Scientist: Our target is a phosphopantetheine attachment site from Bacillaceae, with this sequence: MESTKHKILSLLSSEHSGVFPIEQIQEHLTLFEIGFDSVRYMEFIVLVEEMLNIEYPDNLLDIDSSMTVREIISTVLTVDV

The starting antibody Fv is: VH: QVQLVQSGAEVKKPGSSVKVSCKASGYSFRTGIYHWVRQAPGQGLEWMGWILAKRGITQYNEKFKGRVTITADKSTSTAYMELSSLRSEDTAVYYCARFRYKVDYWGQGTTVTVSS VL: DIQMTQSPSSLSASVGDRVTITCKASQNIGRFVAWYQQKPGKAPKSLISSASNLQSGVPSRFSGSGSGTDFTLTISSLQPEDFATYFCQQYKSSPVTFGQGTKVEIK

The two are predicted to dock like this:
């Protein structure tokens, strides 16, 4: 879980799909606040699918830019289980 | 190192179709979103649409709705853009691109000339 | 469609000059703006994303600012390789749209 959480934060970071360095991605921030649009979010989801070898449900591909990083992590972990 | 290599120049008659290919190398194709952008001679850039390769999900510029089809072949790591019912105003350089946060990747461009 | 209007359409400048190019969005697009450089016969090259984030390998003399509807690309000290056409792009909503371009020419 800790390792998976860190991997998710890395995928949200500027090293992969995001805009900010990983150390600036705090759990209380929203997707809007860390610079995610719907296309960037779709890229993040595909990266998560490849990392975890899972298939994200189609109904979860639409961005909710008010979701927090914490909520995104929780959602990803729920899909993995 | 990501590279996008496009198919060669094409000369087409009005009313016909053109299909431009964009082969990706140097990374996993299936995680990519590939955009198509065109530029008429002496003009600015015009976005045509994108495809999410893994899922085949597309979004098109409504201006081209009904004439543009974007597809992806994961087995060959190649994206395609097909434009039908060609008109002289479709004469342009067509680019494929993958927009990443810190680095964007563009194909070299494919010149399509539509002449009567 | 969100329209992106650039100013000026062209400008003449000398090496060493400070150059400012502006872009106005027809509606609030937050910070979802990118800036591109294009030289004749070449594909565009990304300079700035998210209004102010410098792309890899882009010299620090390039900077971007703005939020909402008004955005600026600044070249602090123009170099010979900077003579090109510059485009802004909004990616807040579909369709993705570009400004008409600003041609920066040598004086």
């Amino acid at each position: 879980m800790e390792s998976t959480k860190h991997k998710i934060l890395s995928l949200l970071s500027s090293e992969h799909s995001g805009v900010f360095p990983i150390e600036q991605i705090q759990e209380h921030l929203t997707l809007f606040e860390i610079g995610f649009d719907s296309v960037r979010y779709m890229e993040f989801i595909v990266l998560v699918e490849e990392m975890l070898n899972i298939e994200y449900p189609d109904n979860l591909l639409d961005i909710d830019s008010s979701m927090t990083v914490r909520e995104i992590i929780s959602t990803v972990l729920t899909v993995d289980v | 190192q990501v590279q996008l290599v496009q198919s060669g120049a094409e000369v087409k008659k009005p009313g016909s179709s053109v299909k431009v290919s964009c082969k990706a190398s140097g990374y996993s194709f299936r995680t990519g979103i590939y955009h198509w952008v065109r530029q008429a001679p002496g003009q600015g850039l015009e976005w045509m649409g994108w495809i999410l390769a893994k899922r085949g999900i597309t979004q098109y510029n409504e201006k081209f709705k009904g004439r543009v089809t974007i597809t992806a072949d994961k087995s060959t790591s190649t994206a395609y853009m097909e434009l039908s019912s060609l008109r002289s105003e479709d004469t342009a350089v067509y680019y494929c691109a993958r927009f990443r946060y810190k680095v964007d990747y563009w194909g070299q461009g494919t010149t399509v000339t539509v002449s009567s | 469609d969100i329209q992106m209007t650039q100013s000026p359409s062209s400008l003449s400048a000398s090496v060493g000059d400070r150059v400012t190019i502006t872009c106005k969005a027809s509606q609030n697009i937050g910070r979802f703006v990118a800036w591109y450089q294009q030289k004749p016969g070449k594909a565009p090259k990304s300079l700035i994303s998210s209004a102010s984030n410098l792309q890899s390998g882009v010299p620090s003399r390039f900077s971007g600012s703005g939020s909402g509807t008004d955005f600026t690309l600044t070249i602090s000290s123009l170099q010979p390789e900077d003579f090109a056409t510059y485009f802004c792009q909004q990616y807040k909503s579909s369709p993705v749209t570009f400004g008409q371009g600003t041609k920066v020419e040598i004086k």

How does it sit?

Colleague: VH lies along a target helix, covering Val39, Met42, Val46 and Leu47, while its arginines and lysine pair with Glu43, Glu49, Glu50 and Asp58. VL meets the target around Phe32 and Asp37. Numbering is sequential along each chain, and residues without a VH or VL label are the target's. All structures and binding effects here are computed and would need experiments to confirm them.

Scientist: VH Arg100 forms a salt bridge with Glu43. Does VH Arg100 to Tyr undermine what the starting design does well?

Colleague: No, it is predicted to build on it, and becomes the baseline. The tyrosine only grazes Glu43, VH Arg55 gains contact with Leu61, and VH Tyr101 loses a hydrogen bond to Val19. These contacts don't readily explain the gain.

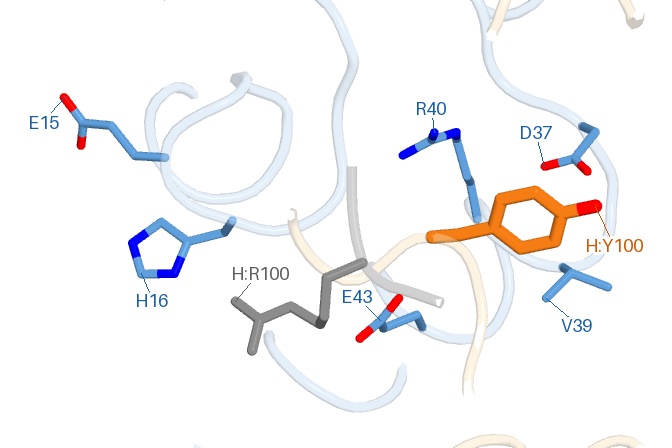
VH Arg100 to Tyr near Glu43, with the old side chain gray, the new one orange and target residues blue. Here and below, any dashes link polar atoms that lie close in one sampled model; the discussion ignores those that don't recur across predictions.

Scientist: VH Arg55 pairs with Glu49, Glu55 and Asp58 and touches Tyr56 and Leu61. VH His35 brushes Val39, and VL Asn53 brushes Val19. How do VH His35 to Leu, VH Arg55 to Ser and VL Asn53 to Leu look for binding?

Colleague: Very poor; predicted binding deteriorates sharply, with no reliable pose. Serine cannot span that acidic cluster, a plausible cause, though the other mutations may contribute.

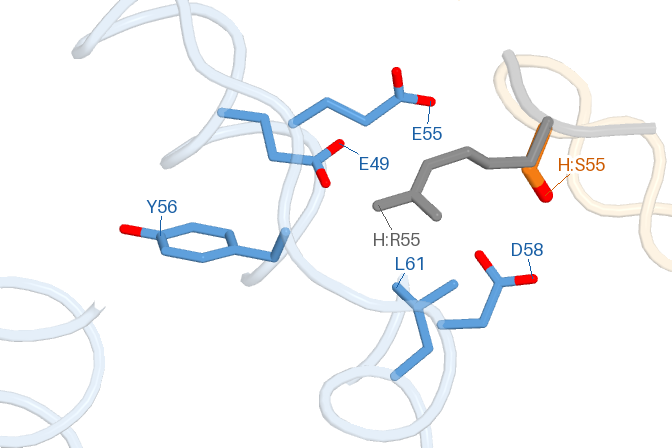
VH Arg55 to Ser, overlaid on the earlier pose, with Glu49, Glu55 and Asp58.

Scientist: Evaluate VH Ile33 to Ala, VH Tyr100 to Arg and VL Phe32 to Ala: better, worse or equivalent? The isoleucine rests on Val39 and Met42, the tyrosine grazes Glu43, and the phenylalanine covers target Phe32 and Gly35 through Asp37.

Colleague: A worse binder, by prediction. VH Ala33 contacts Glu43 and VH Arg100 hydrogen-bonds to His16's backbone, but VL Ala32 holds nothing steadily. Lost nonpolar surface probably adds to the cost of restoring arginine.

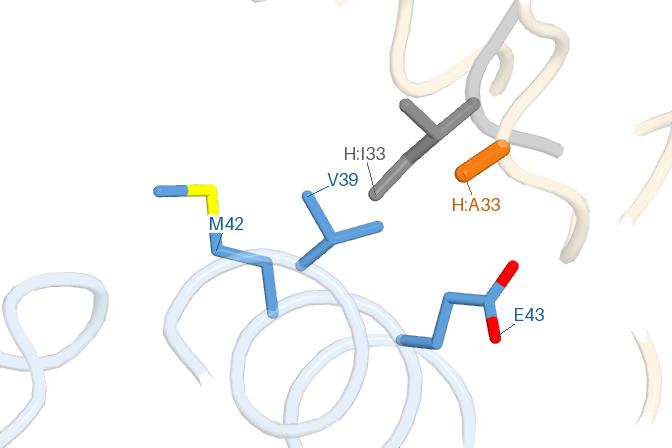
VH Ile33 to Ala beside Val39, Met42 and Glu43.

Scientist: Does VL Asn53 to Asp, at that faint Val19 contact, undermine the baseline?

Colleague: Yes, predicted binding weakens. The aspartate finds no stable partner, and extra negative charge may be unwelcome near this acidic target.

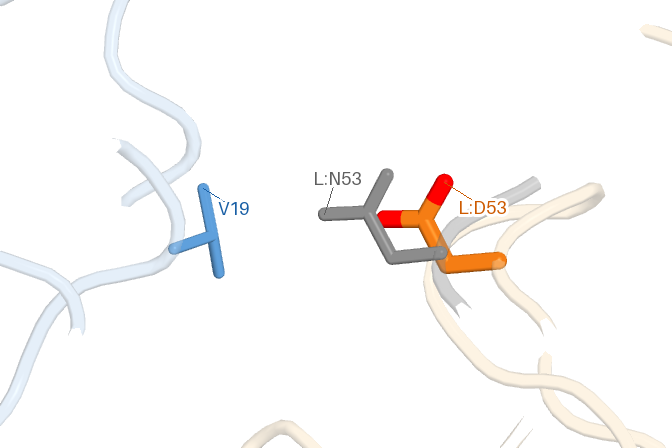
VL Asn53 to Asp near Val19.

Scientist: How do VH Lys54 to Leu, VH Tyr100 to Asp and VL Ser50 to Thr look? The lysine lies on Val46 and pairs with Glu49 and Glu50, the tyrosine skims Glu43, and the serine touches Val19.

Colleague: Much poorer in predicted binding, with no dependable pose. Removing a positive charge and adding a negative one, both beside glutamates, probably spoils the electrostatic match.

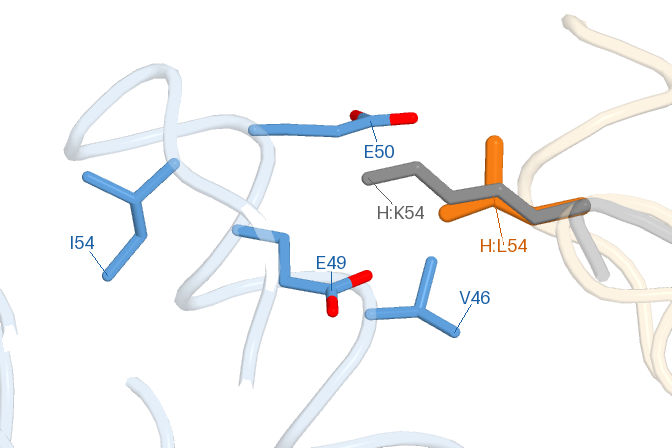
VH Lys54 to Leu with Val46, Glu49 and Glu50.

Scientist: Evaluate VH Phe99 to Arg, VH Tyr100 to Arg and VH Tyr101 to Ser. The first has no lasting contact, and the others brush Glu43 and His16, respectively.

Colleague: A worse binder is expected. Yet VH Arg99 grazes Glu43, VH Arg100 forms a salt bridge with it, and VH Ser101 hydrogen-bonds to the Ser14 and His16 backbones. Polar contacts cost energy as water is stripped away, so they may not compensate for three lost rings.

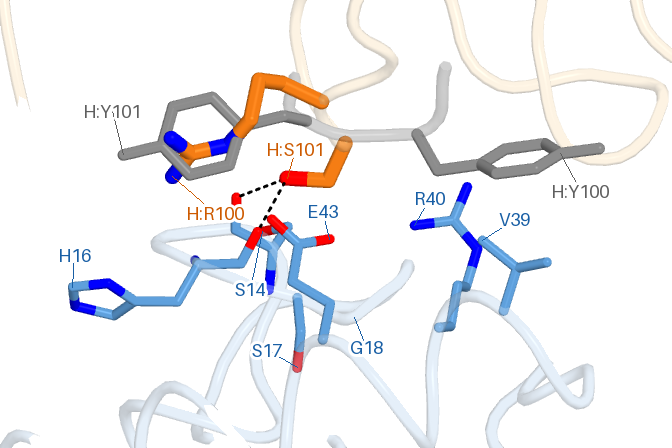
VH Tyr101 to Ser and VH Tyr100 to Arg, with Ser14, His16 and Glu43.

Scientist: VH Arg30 pairs with Glu50, VH Thr31 meets Val46 and Glu50, and VH Ile57 just reaches Leu61. Do VH Arg30 to Leu, VH Thr31 to Asn and VH Ile57 to Ala undermine the baseline?

Colleague: Yes, severely, in the prediction. No trustworthy pose emerges, so I can't tell which lost contact matters.

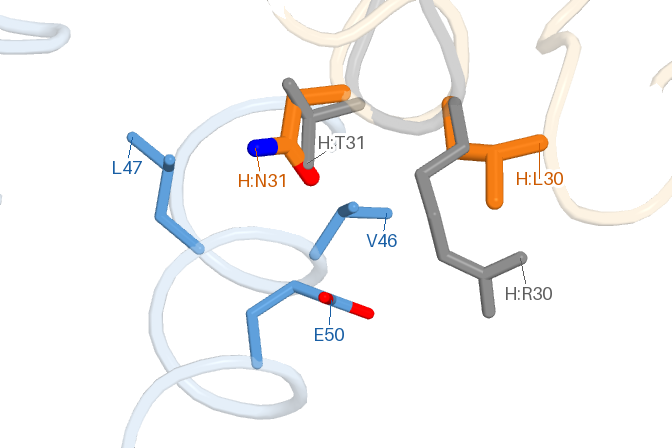
VH Thr31 to Asn and VH Arg30 to Leu, overlaid on the earlier pose, near Val46 and Glu50.

Scientist: How does VH Arg30 to Trp look, at that same Glu50 salt bridge?

Colleague: Unremarkable, with predicted binding about unchanged, so the baseline stays. Tryptophan hardly touches Glu50. The bridge seems dispensable, perhaps because VH Lys54 also engages that glutamate.

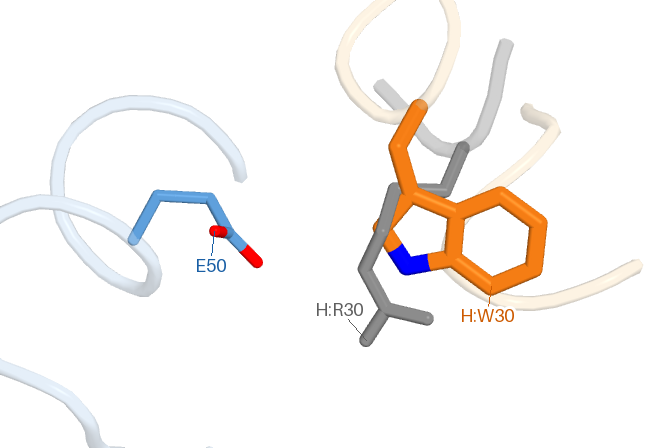
VH Arg30 to Trp beside Glu50.

Scientist: Evaluate VH Arg30 to Lys, VH Leu52 to Ala and VL Asn53 to Asp. The originals contact Glu50, Val46 and, faintly, Val19, in that order.

Colleague: A far worse binder by prediction, without a credible pose. The aspartate is already unfavorable alone, and alanine probably leaves Val46 less covered.

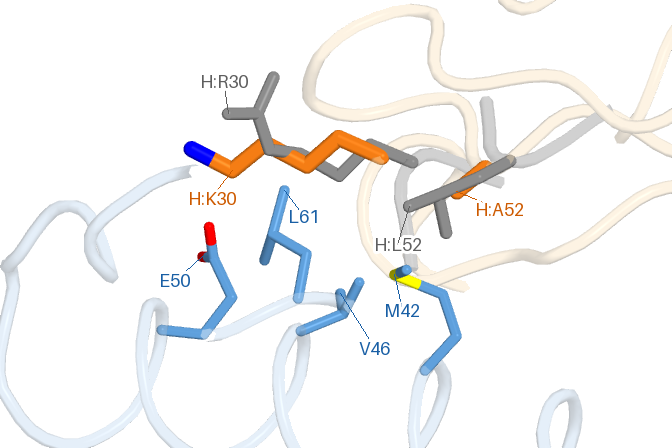
VH Arg30 to Lys and VH Leu52 to Ala, with Val46 and Glu50.

Scientist: Do VH Leu52 to Tyr, VH Tyr101 to Phe and VL Tyr91 to Ser undermine the baseline? The leucine sits on Val46, the VH tyrosine brushes His16, and the VL tyrosine lies against Asp37.

Colleague: No, they are predicted to build on it, and all three carry forward. VH Tyr52 keeps Val46 and hydrogen-bonds to Glu49. VH Phe101 nestles among Ser17, Arg40, Glu43 and Leu47. VL Ser91 hydrogen-bonds to Asp37 and, through its backbone, to Ser38, perhaps because a small side chain allows a closer approach. This step can't apportion the credit.

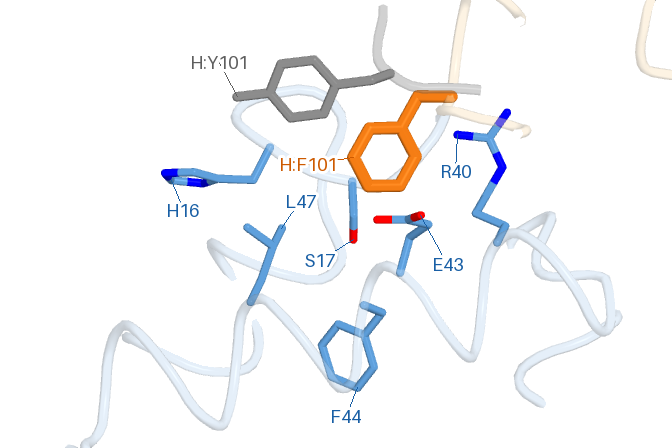
VH Tyr101 to Phe among Ser17, Arg40, Glu43 and Leu47.

Scientist: How do VL Arg31 to Ile, VL Lys92 to Tyr and VL Pro95 to Leu look? Only the lysine has a steady contact, with target Phe32.

Colleague: Promising: modelled binding improves, making this the baseline. VL Tyr92 lies against target Phe32, and VL Ser93 gains a backbone hydrogen bond to Ser38. A ring may suit that aromatic neighbor better, though the other two mutations could help without steadily touching the target.

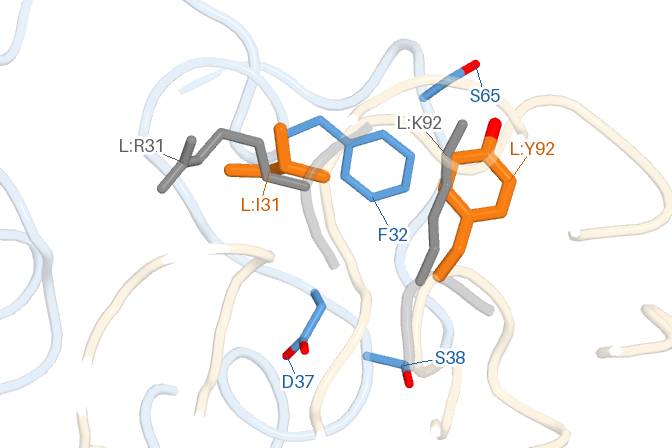
VL Lys92 to Tyr and VL Arg31 to Ile, with target Phe32 and Ser38.

Scientist: Evaluate VH Tyr52 to Leu, VL Ile31 to Lys and VL Ser91 to Tyr. The tyrosine holds Val46 and Glu49, the isoleucine has no firm partner, and the serine binds Asp37 and Ser38.

Colleague: A far worse binder is predicted, and the pose shifts. VH Leu52 retains Val46, VL Tyr91 retains Asp37, and VL Lys31 stays unengaged. The hydrogen bonds at VH 52 and VL 91 disappear, which likely matters.

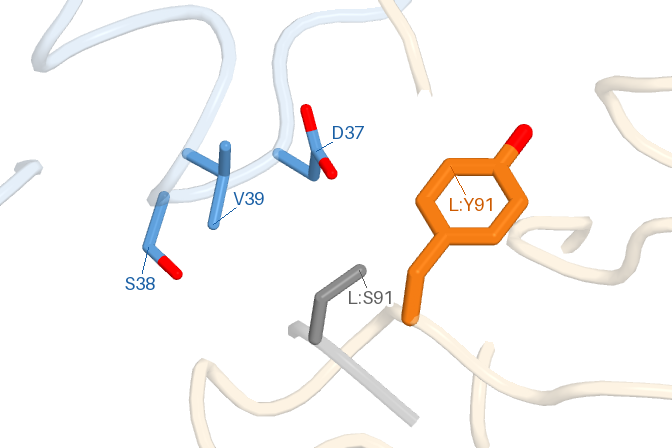
VL Ser91 to Tyr beside Asp37 and Ser38.

Scientist: Do VH Arg55 to Tyr, VH Tyr100 to Arg and VL Ser91 to Tyr undermine the baseline? The arginine pairs with Glu49 and Asp58, the tyrosine now rests on Glu43, and the serine holds Asp37 and Ser38.

Colleague: Yes, predicted binding falls steeply, and no pose is convincing. Tyrosine cannot replace those salt bridges, and the two reversions probably compound the loss.

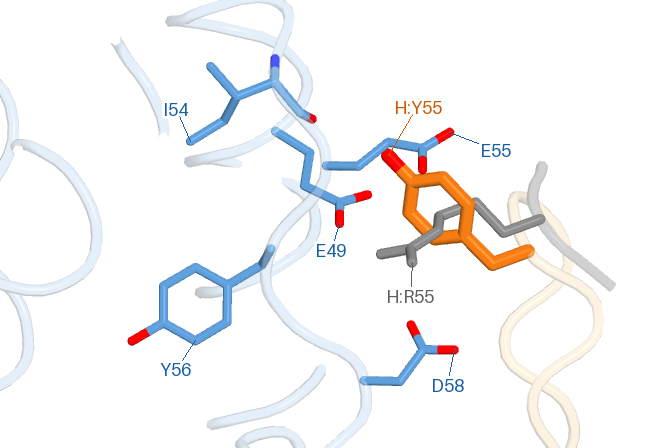
VH Arg55 to Tyr, overlaid on the earlier pose, with Glu49 and Asp58.

Scientist: How do VH Phe99 to Val, VL Ser91 to Asp and VL Tyr92 to Trp look? The originals contact Val39, the Asp37–Ser38 pair and target Phe32, respectively.

Colleague: Very poor; expected binding drops sharply, leaving the pose uncertain. An aspartate facing Asp37 would likely be repelled, though the two size changes may also hurt.

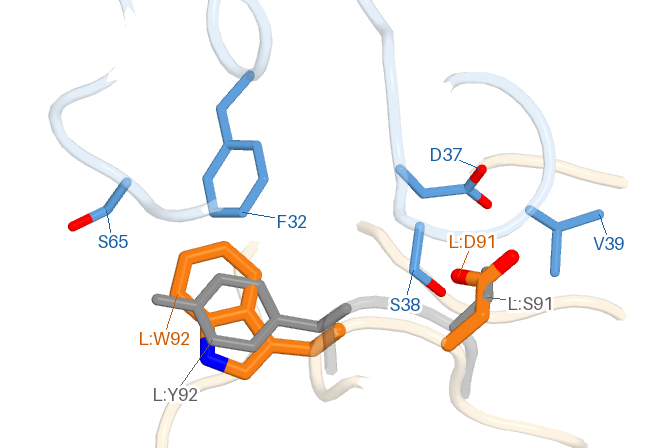
VL Ser91 to Asp and VL Tyr92 to Trp, overlaid on the earlier pose, with target Phe32 and Asp37.

Scientist: Evaluate VH Tyr52 to Leu, VH Lys102 to Ser and VL Ser91 to Tyr. The lysine has no regular contact, while the others hydrogen-bond to Glu49 and to Asp37 and Ser38.

Colleague: Far worse, by prediction. VH Ser102 grazes Ser14, while the pose shifts and those hydrogen bonds vanish. The same two reversions now accompany a large loss twice, suggesting at least one of those positions is important.

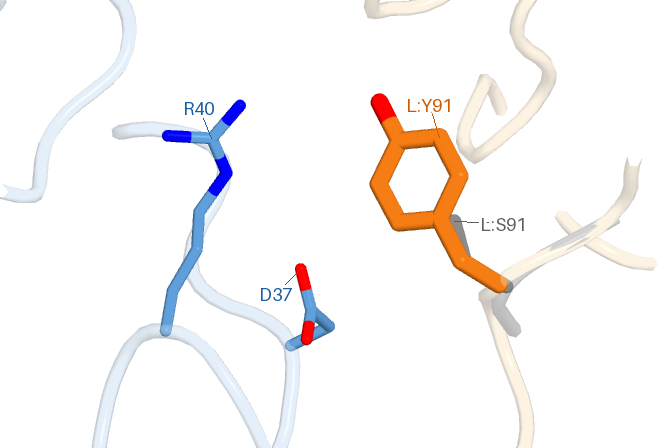
VL Ser91 to Tyr near Asp37 and Arg40, with the old binder overlaid on the new pose.

Scientist: VH Phe101 touches Ser17, Arg40, Glu43 and Leu47. Does VH Phe101 to Pro undermine the baseline?

Colleague: Yes, computed binding declines. Proline reaches only Arg40 and Glu43, and VH Arg98 loses its Glu43 salt bridge. It probably underfills the site and may reshape the loop.

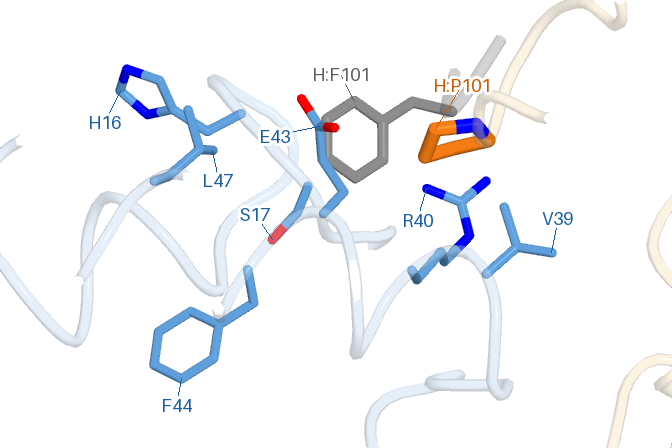
VH Phe101 to Pro with Ser17, Arg40, Glu43 and Leu47.

Scientist: Which design comes out best?

Colleague: The one combining VH Tyr52, Tyr100 and Phe101 with VL Ile31, Ser91, Tyr92 and Leu95. It is predicted to bind far better than the start, with a confidently modelled interface: VH: QVQLVQSGAEVKKPGSSVKVSCKASGYSFRTGIYHWVRQAPGQGLEWMGWIYAKRGITQYNEKFKGRVTITADKSTSTAYMELSSLRSEDTAVYYCARFYFKVDYWGQGTTVTVSS VL: DIQMTQSPSSLSASVGDRVTITCKASQNIGIFVAWYQQKPGKAPKSLISSASNLQSGVPSRFSGSGSGTDFTLTISSLQPEDFATYFCQQSYSSLVTFGQGTKVEIK

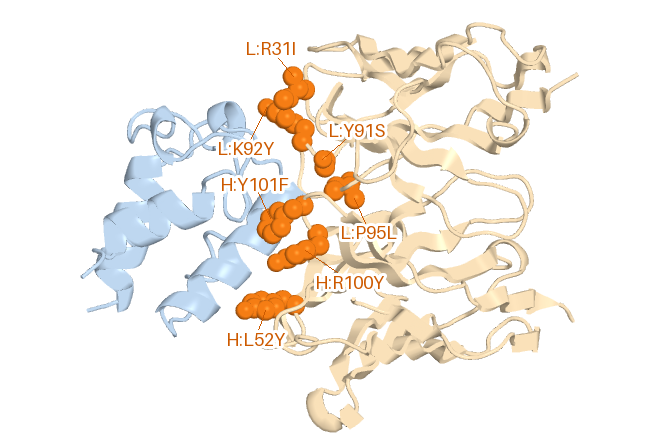
The final complex, target pale blue and binder pale orange, with side chains that differ from the start as orange spheres.

Scientist: What does this target want from a binder?

Colleague: The predictions favor nonpolar and aromatic cover along its helix: VH Ile33 and Trp50 over Met42, VH Tyr52 across Val46 and Glu49, and VH Phe101 reaching Leu47. Beside Glu43, they prefer tyrosine to arginine at VH 100. They favor keeping positive charge at VH 54 and 55 for Glu50, Glu49 and Asp58, a small hydrogen-bonding residue at VL 91 for Asp37 and Ser38, and rings at VL 32 and 92 around target Phe32. Much of that rests on mutations made together. They disfavor adding acidic side chains, shrinking the nonpolar contacts, or assuming that every salt bridge helps.